# Designing a minibinder for the fatty acid-binding protein DegV

The surface in question belongs to DegV, a fatty acid-binding protein from Aerococcaceae. It has a helical face mixing hydrophobic and acidic side chains, an exposed strand nearby, and a short loop leading from one to the other.

The target sequence: MMKIAIITDSTAVLPEEIAGHPDVYQVNLSVQFPDGSSMEDTSDSATLRKFYQELEGMEVLPRTSQPPLGAYYELVDALIAAGYEAILAVHLSGNISGTFSTAQTVLAEYSEQVKVHAIDSKAASVVMTALIREAIRLFEAGETFENVILALEWLAEHSTVYLMVEDLMNLQKGGRLSMGSAVVGQFLKIRPLLYFDEVGSIQVFEKIRTNRKVYQRWVELAQEALKTYPQGIEIKLAHAAAEEDIQQIEALLKEALVWQDSIEVAYLSPVIGTHTGKGAKGFAIIPQIPSKII

Our starting binder, 87 residues long: MTIIEFLVKLYREYRKQNKDGKKTFRFSFIDKNGDEYSLNFAFKDEKEAKKYAKKLKDLLKEKLGIDAEVSYEQTDPDEYDFYLGQI

This is the structural model for those sequences.
């Protein structure tokens, strides 16, 4: 079997069983605070809670940095030296970070030595985890590098992430909101339902003014997806220190959809949370890959 | 040419340098949006680094249309580059 490495970034917030996989590797984004101190992105729960508590009180927001070029090159060099014959990268949306473009450009340098490909997740967090989990499953089932790429590109294209934030100013100040200043002004007094569009940009999905109506809309969106994807879907939740709200949302979804399985819930990493703010809630609809692709 | 493509091309030159007997310098610039970028290069001394800062300023204008001052400082060879966006 071909020896294949998977590179991802810290915004995936990989669960332990994926992060511990011997062929999965991670480059880290980082947060730079106004006082000049910095931290690497992390999945540590205690650090995450402290980060969001501190973020809430800040008048001057932190900045974020994509992985350094040096760190990316150092990892790829080490993977080549370790005998990997192919490298598959999975990164957060190329429309909200330069990380995907960096991966694509760096890996191209190695294309005469090993097989390389970079997947733009067109999202972050739980969609990236789903892509990586599926890549592992397919490679271990004996699928070719090329067929896994087709499957993951399909999954990235067909997965949808909805997002609700407490304050649009974090996204606006970070330049990660795809609408102009005049349009943003219309929404500053309400908290609209946002989503990642088909190219991975964050846009307003619908004007919905109450949390209850947003959660009911998420139920409807999942029901619509079950009609669109008769093979099935997964649903996943993400949050920026909004544990109580997420518990309520999970209970609502399970009841309304008669949902038989567990719903995966992830923390948003500090880098993502810098741009969404504390209290952000994400809802992902991730279709099962059709059997004809696998 | 994108700024990432430009930075990667110059980073490839840094990777190819013979660093024996040289010091590592970090070259930084800020674009009009306030985003800060950096590159590392190895040179024998600060005089050579200063000459490169002038060359980099010209390259930024020529290749990217960026009119920015380039600062430099000696750094540890183990320090990475960075790209730092505003919020």
């Amino acid at each position: 079997m071909m020896k294949i490495a998977i590179i991802t970034d810290s915004t995936a917030v990989l669960p332990e069983e994926i992060a511990g996989h011997p062929d999965v590797y991670q480059v880290n984004l980082s947060v730079q605070f106004p006082d000049g101190s910095s931290m690497e992105d992390t999945s540590d729960s205690a650090t995450l809670r402290k980060f969001y508590q501190e973020l809430e009180g800040m008048e001057v927001l932190p900045r974020t940095s994509q992985p350094p070029l040096g760190a990316y090159y150092e990892l790829v060099d080490a993977l080549i030296a370790a005998g990997y014959e192919a490298i598959l990268a999975v990164h957060l949306s190329g429309n909200i970070s330069g990380t995907f473009s960096t991966a694509q450009t760096v890996l191209a340098e190695y294309s005469e030595q090993v097989k390389v490909h970079a997947i733009d997740s067109k999202a972050a967090s739980v969609v990236m985890t789903a892509l990586i989990r599926e890549a592992i499953r397919l490679f271990e089932a004996g699928e070719t590098f090329e067929n896994v790429i087709l499957a993951l590109e399909w999954l990235a294209e067909h997965s949808t992430v909805y997002l609700m934030v407490e304050d649009l100013m974090n996204l606006q100040k970070g330049g990660r909101l795809s609408m102009g200043s005049a349009v943003v002004g219309q929404f500053l007094k309400i908290r609209p339902l946002l989503y990642f569009d088909e190219v991975g940009s964050i846009q307003v999905f619908e004007k919905i003014r109450t949390n209850r109506k947003v959660y009911q809309r998420w139920v409807e969106l999942a029901q619509e997806a079950l009609k669109t994807y008769p093979q099935g879907i997964e649903i996943k939740l993400a949050h920026a220190a909004a544990e109580e709200d997420i518990q309520q949302i999970e209970a609502l979804l399970k009841e309304a959809l008669v949902w038989q399985d567990s719903i995966e819930v992830a923390y948003l990493s500090p880098v993502i949370g810098t741009h969404t703010g504390k209290g952000a809630k994400g809802f992902a609809i991730i279709p099962q890959i059709p059997s004809k692709i696998i | 040419m994108t700024i990432i493509e430009f930075l990667v091309k110059l980073y490839r030159e840094y990777r190819k340098q013979n660093k024996d007997g040289k010091k590592t310098f970090r070259f930084s610039f800020i674009d009009k949006n306030g985003d800060e970028y950096s590159l590392n290069f190895a040179f024998k001394d600060e005089k050579e680094a200063k000459k490169y800062a002038k060359k980099l300023k010209d390259l930024l204008k020529e290749k990217l249309g960026i009119d920015a001052e380039v600062s430099y400082e000696q750094t540890d060879p183990d320090e990475y580059d960075f790209y730092l966006g505003q919020i």

The binder's first helix lies against the helical face, its loop residues Tyr80 and Asp81 sit by target Pro68, and its fourth strand follows target Arg63 to Gln66. Every structure and outcome here is a computational prediction, and none comes from an assay. In each round a script mutates the current lead, the best design so far, and only improvements carry forward.

## The first helix and the tail

Round 1 pairs p.Arg15Gly/p.Gln86Glu, and the result is far inferior by the score. Binder Arg15 normally rests against target Tyr73 and forms a salt bridge with Asp77, while Gln86, in the binder's tail, only grazes DegV. The variant cannot be placed reliably. Trading that salt bridge for helix-destabilizing glycine is a plausible cause, but neither mutation is isolated.

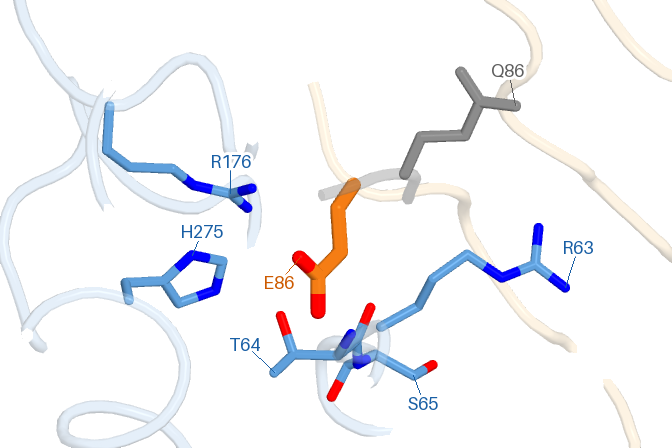
The mutation p.Gln86Glu is overlaid on the earlier pose, old side chain gray and new orange, with target Arg63, Thr64, Ser65, Arg176 and His275 in blue. Here and below, any dashes link polar atoms that lie close in one sampled model; a bond that most other predictions lack is treated as absent in the text.

## The loop and the second strand

Round 2 tries p.Tyr80Leu, which is far less likely to bind, by the model. The tyrosine covers target Pro68, Gly70 and Ala71 and hydrogen-bonds to Glu74. Leucine reaches only Gly70 and Ala71, suggesting that this site rewards a broad ring with a polar tip.

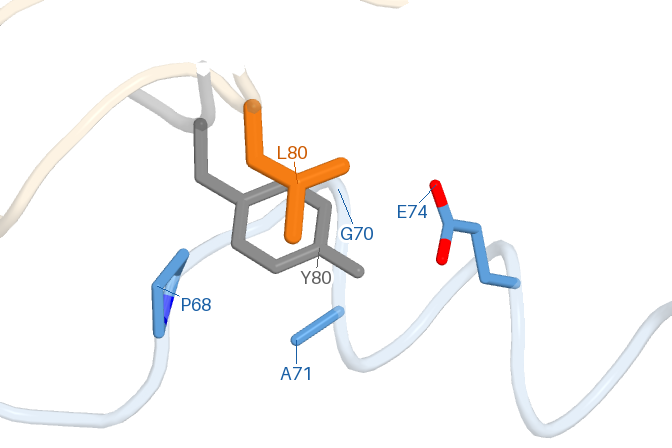
Here p.Tyr80Leu appears with target Pro68, Gly70, Ala71 and Glu74.

In round 3, p.Glu36Trp/p.Asp81Glu is about level by the score and is not kept. Binder Asp81 hydrogen-bonds to the backbone of target Leu69 and Gly70, whereas the longer glutamate finds no lasting contact. The binder shifts, and Trp36, on its second strand, meets target Gln32, Thr64 and Ser65. Gains in this region may offset losses elsewhere.

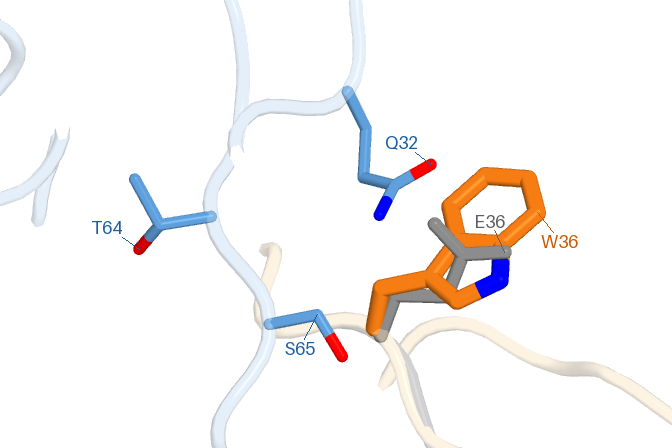
With the old binder overlaid on the new pose, p.Glu36Trp is seen beside target Gln32, Thr64 and Ser65.

Round 4, p.Asp81Tyr, is far inferior by the score. No dependable pose emerges. Aspartate probably caps the target helix beginning at Leu69, a job that suits a short carboxylate much better than a bulky ring.

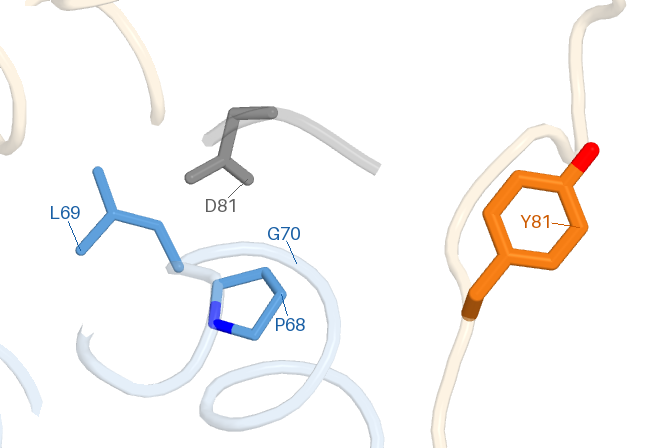
On the earlier pose, p.Asp81Tyr is drawn with target Pro68, Leu69 and Gly70.

## The helical face and the chain's end

With p.Tyr11Thr in round 5, the design is far less likely to bind, by the model. Binder Tyr11 spreads over target Leu69, Gly70 and Tyr73. Threonine is presumably too small to fill that space, though the variant's placement is too uncertain to check.

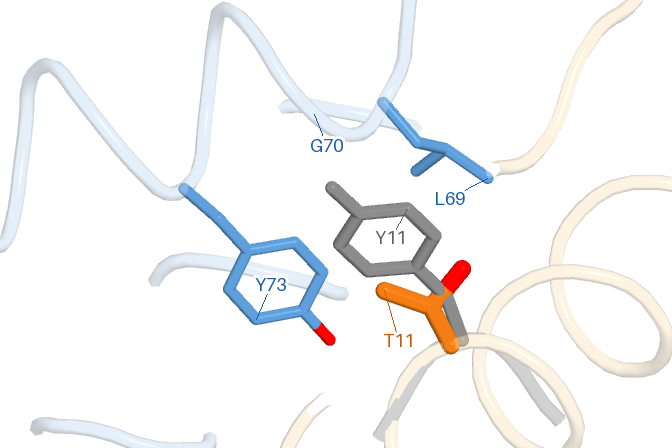
Target Leu69, Gly70 and Tyr73 accompany p.Tyr11Thr.

Round 6 brings p.Gln86Ser/p.Ile87Ser, inferior by the score. Binder position 86 stays peripheral, but Ser87 gives up isoleucine's packing against target Leu61, Pro62, Arg63 and Thr274. Lost hydrophobic contact is a reasonable explanation, although the mutations are not separated.

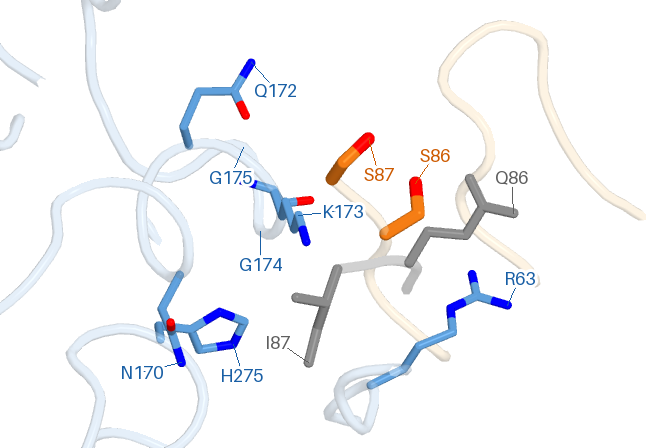
The pair p.Gln86Ser/p.Ile87Ser is shown with target Arg63, Asn170, Gln172 to Gly175, and His275.

## Around the target's exposed strand

Round 7 tries p.Asp35Asn, which is superior by the score and becomes the current lead. On the binder's second strand, Asp35 has no persistent partner, and Asn35 merely brushes target Arg63. The mutation removes a negative charge, but the contacts do not explain the gain.

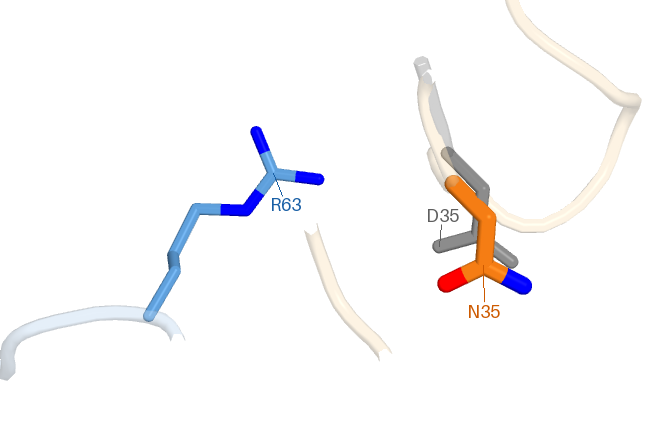
Here p.Asp35Asn is drawn beside target Arg63.

Round 8 adds p.Gln17Glu/p.Gly85Asp, and this design is far less likely to bind, by the model. Binder position 17, in a loop, has no stable target contact either way. In the fourth strand, Gly85 bonds through its backbone to target Thr64 and Arg176. Asp85 keeps those bonds, adding a salt bridge to Arg176 and hydrogen bonds to target Ser97 and Gly98. However, the binder moves, and its Ile4, Arg15 and Tyr83 lose contacts.

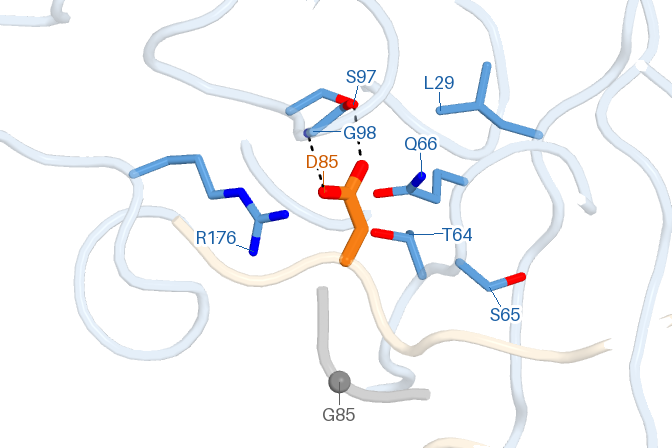
With the old binder overlaid on the new pose, p.Gly85Asp appears among target residues including Thr64, Ser97, Gly98 and Arg176.

Round 9 takes p.Gly85Asp alone, and it is inferior by the score. The backbone bond to target Thr64 survives and the Arg176 salt bridge forms, but the backbone bond to Arg176 disappears. Glycine's small size or flexibility may suit this spot. The larger drop in round 8 suggests an added cost from binder Glu17, unexplained by any contact of its own.

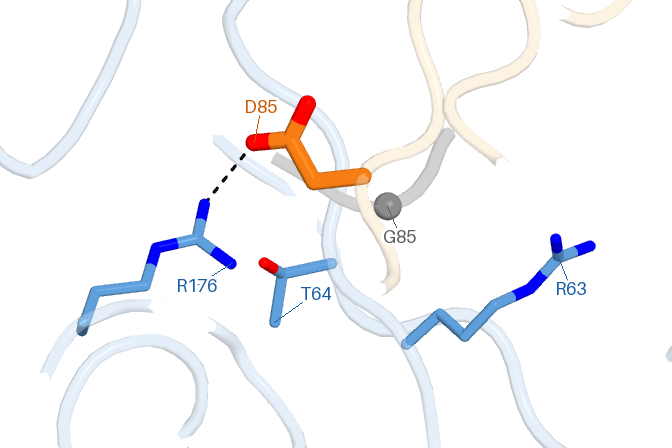
Target Arg63, Thr64 and Arg176 are shown around p.Gly85Asp.

In round 10, p.Gly85Ile/p.Gln86Asp is also inferior by the score. Binder Ile85 holds target Thr64 but releases Arg176. In the current lead, Gln86 makes backbone bonds to target Thr64 and Ser65, which Asp86 lacks. This fits a preference for glycine, though either mutation could contribute.

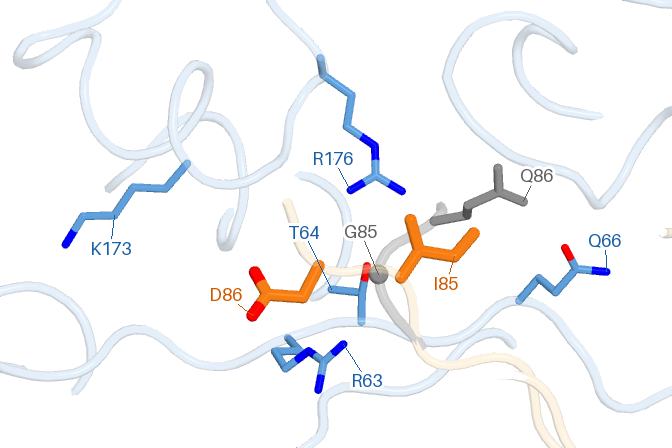
With the old binder overlaid on the new pose, p.Gly85Ile/p.Gln86Asp is drawn with target Arg63, Thr64, Gln66, Lys173 and Arg176.

## The first helix and the fourth strand

Round 11 puts p.Glu5Pro/p.Val8Ala into the first helix; the design is essentially unchanged by the score and is set aside. Binder Val8 touches target Leu69, Thr105 and Val106, while alanine retains only Leu69. Position 5 remains marginal. Proline may be tolerated so near the helix's start, and new tail bonds to target Lys173 and Arg176 may compensate for lost packing.

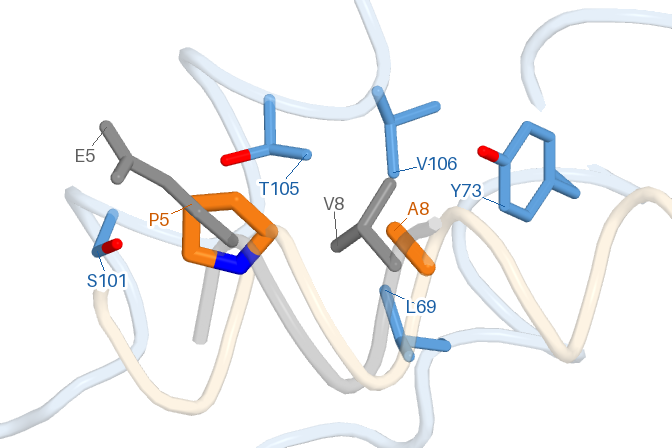
The pair p.Glu5Pro/p.Val8Ala appears with target Leu69, Tyr73, Ser101, Thr105 and Val106.

Round 12 puts p.Tyr83Thr/p.Leu84Ile into the fourth strand. The result is more likely to bind, by the model, and both mutations join Asn35 in the current lead. Binder Thr83 pairs backbone to backbone with target Gln66, replacing tyrosine's backbone bond to Ser65. Ile84, like leucine, lies against target Gln32 and Arg63. Both new residues are beta-branched and may steady the strand, but we cannot credit either alone.

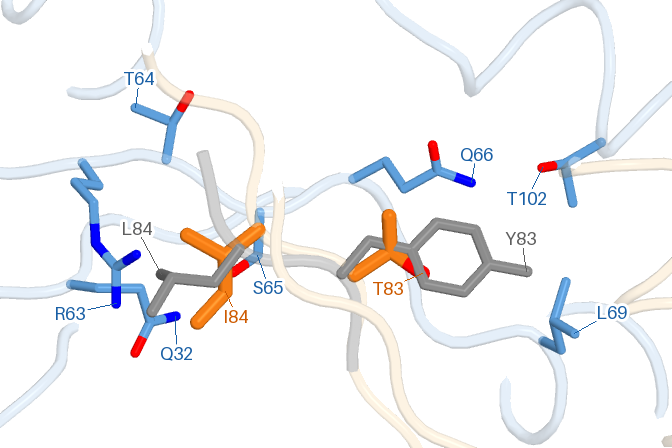
Here p.Tyr83Thr/p.Leu84Ile is shown with target Gln32, Arg63 to Gln66, Leu69 and Thr102.

## Along the target helix from Leu69 to Asp77

Round 13, p.Arg15Asn, is far inferior by the score. Binder Arg15 reaches target Tyr73, Asp77 and Tyr110, whereas asparagine holds none of them, and binder Val8 and Tyr11 lose some packing. Length and positive charge both seem useful, consistent with round 1.

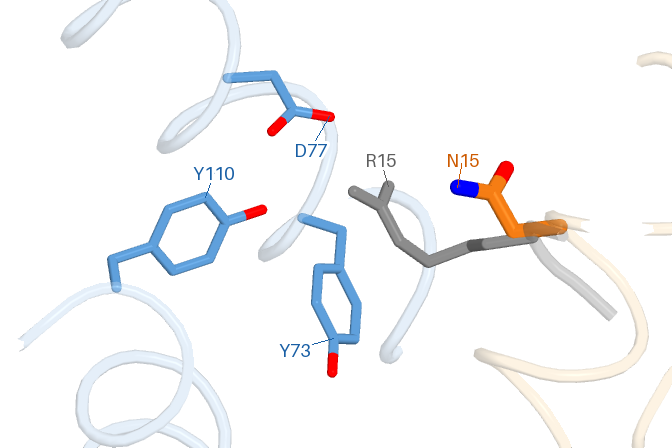
Target Tyr73, Asp77 and Tyr110 are drawn beside p.Arg15Asn.

In round 14, p.Tyr80Gln/p.Asp81Asn leaves the design far less likely to bind, by the model. Binder Gln80 keeps the hydrogen bond to target Glu74 but packs against only Pro68. Asn81 loses the bonds to the backbone of target Leu69 and Gly70. Polarity alone appears insufficient in this loop, though each mutation's share is unknown.

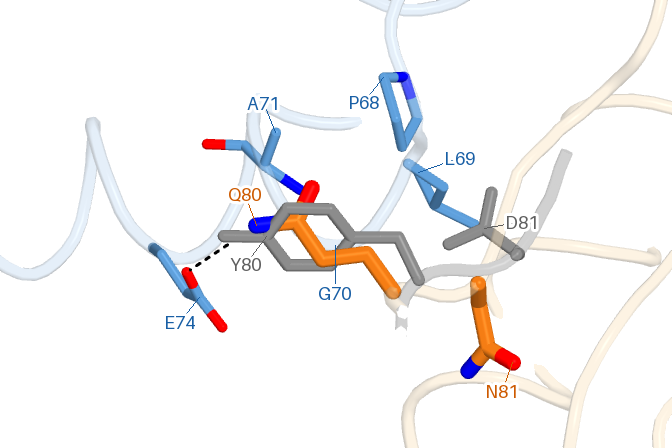
The pair p.Tyr80Gln/p.Asp81Asn appears with target Pro68 to Ala71 and Glu74.

## The whole interface

The best design carries p.Asp35Asn/p.Tyr83Thr/p.Leu84Ile. It is far superior to the start by the score, and its interface is predicted with confidence.

Its sequence: MTIIEFLVKLYREYRKQNKDGKKTFRFSFIDKNGNEYSLNFAFKDEKEAKKYAKKLKDLLKEKLGIDAEVSYEQTDPDEYDFTIGQI

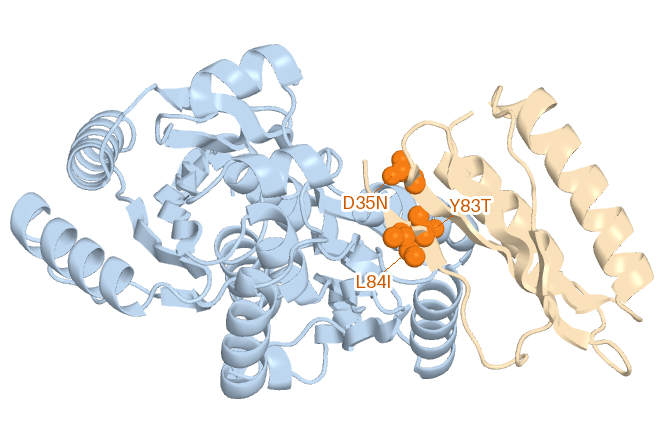
The final complex shows the target in pale blue, the binder in pale orange, and side chains that differ from the start as orange spheres.

So what does DegV want from a binder? On the helical face, the predictions favor aromatic Tyr11 over target Leu69 and Tyr73, and long, positive Arg15 reaching target Asp77. Binder Ile4 adds packing and Arg12 pairs with target Glu109, though neither is varied here. In the loop, the predictions favor Tyr80's ring and hydroxyl, and Asp81's short carboxylate against the target backbone.

Along the target's strand, they favor the binder's beta-branched Thr83 and Ile84 together, glycine at 85, probably a hydrophobic residue at 87, and neutral asparagine over aspartate at 35. They argue against shortening binder residues 11 or 15, replacing the loop's tyrosine and aspartate, or giving position 85 a larger residue, even one that gains a salt bridge.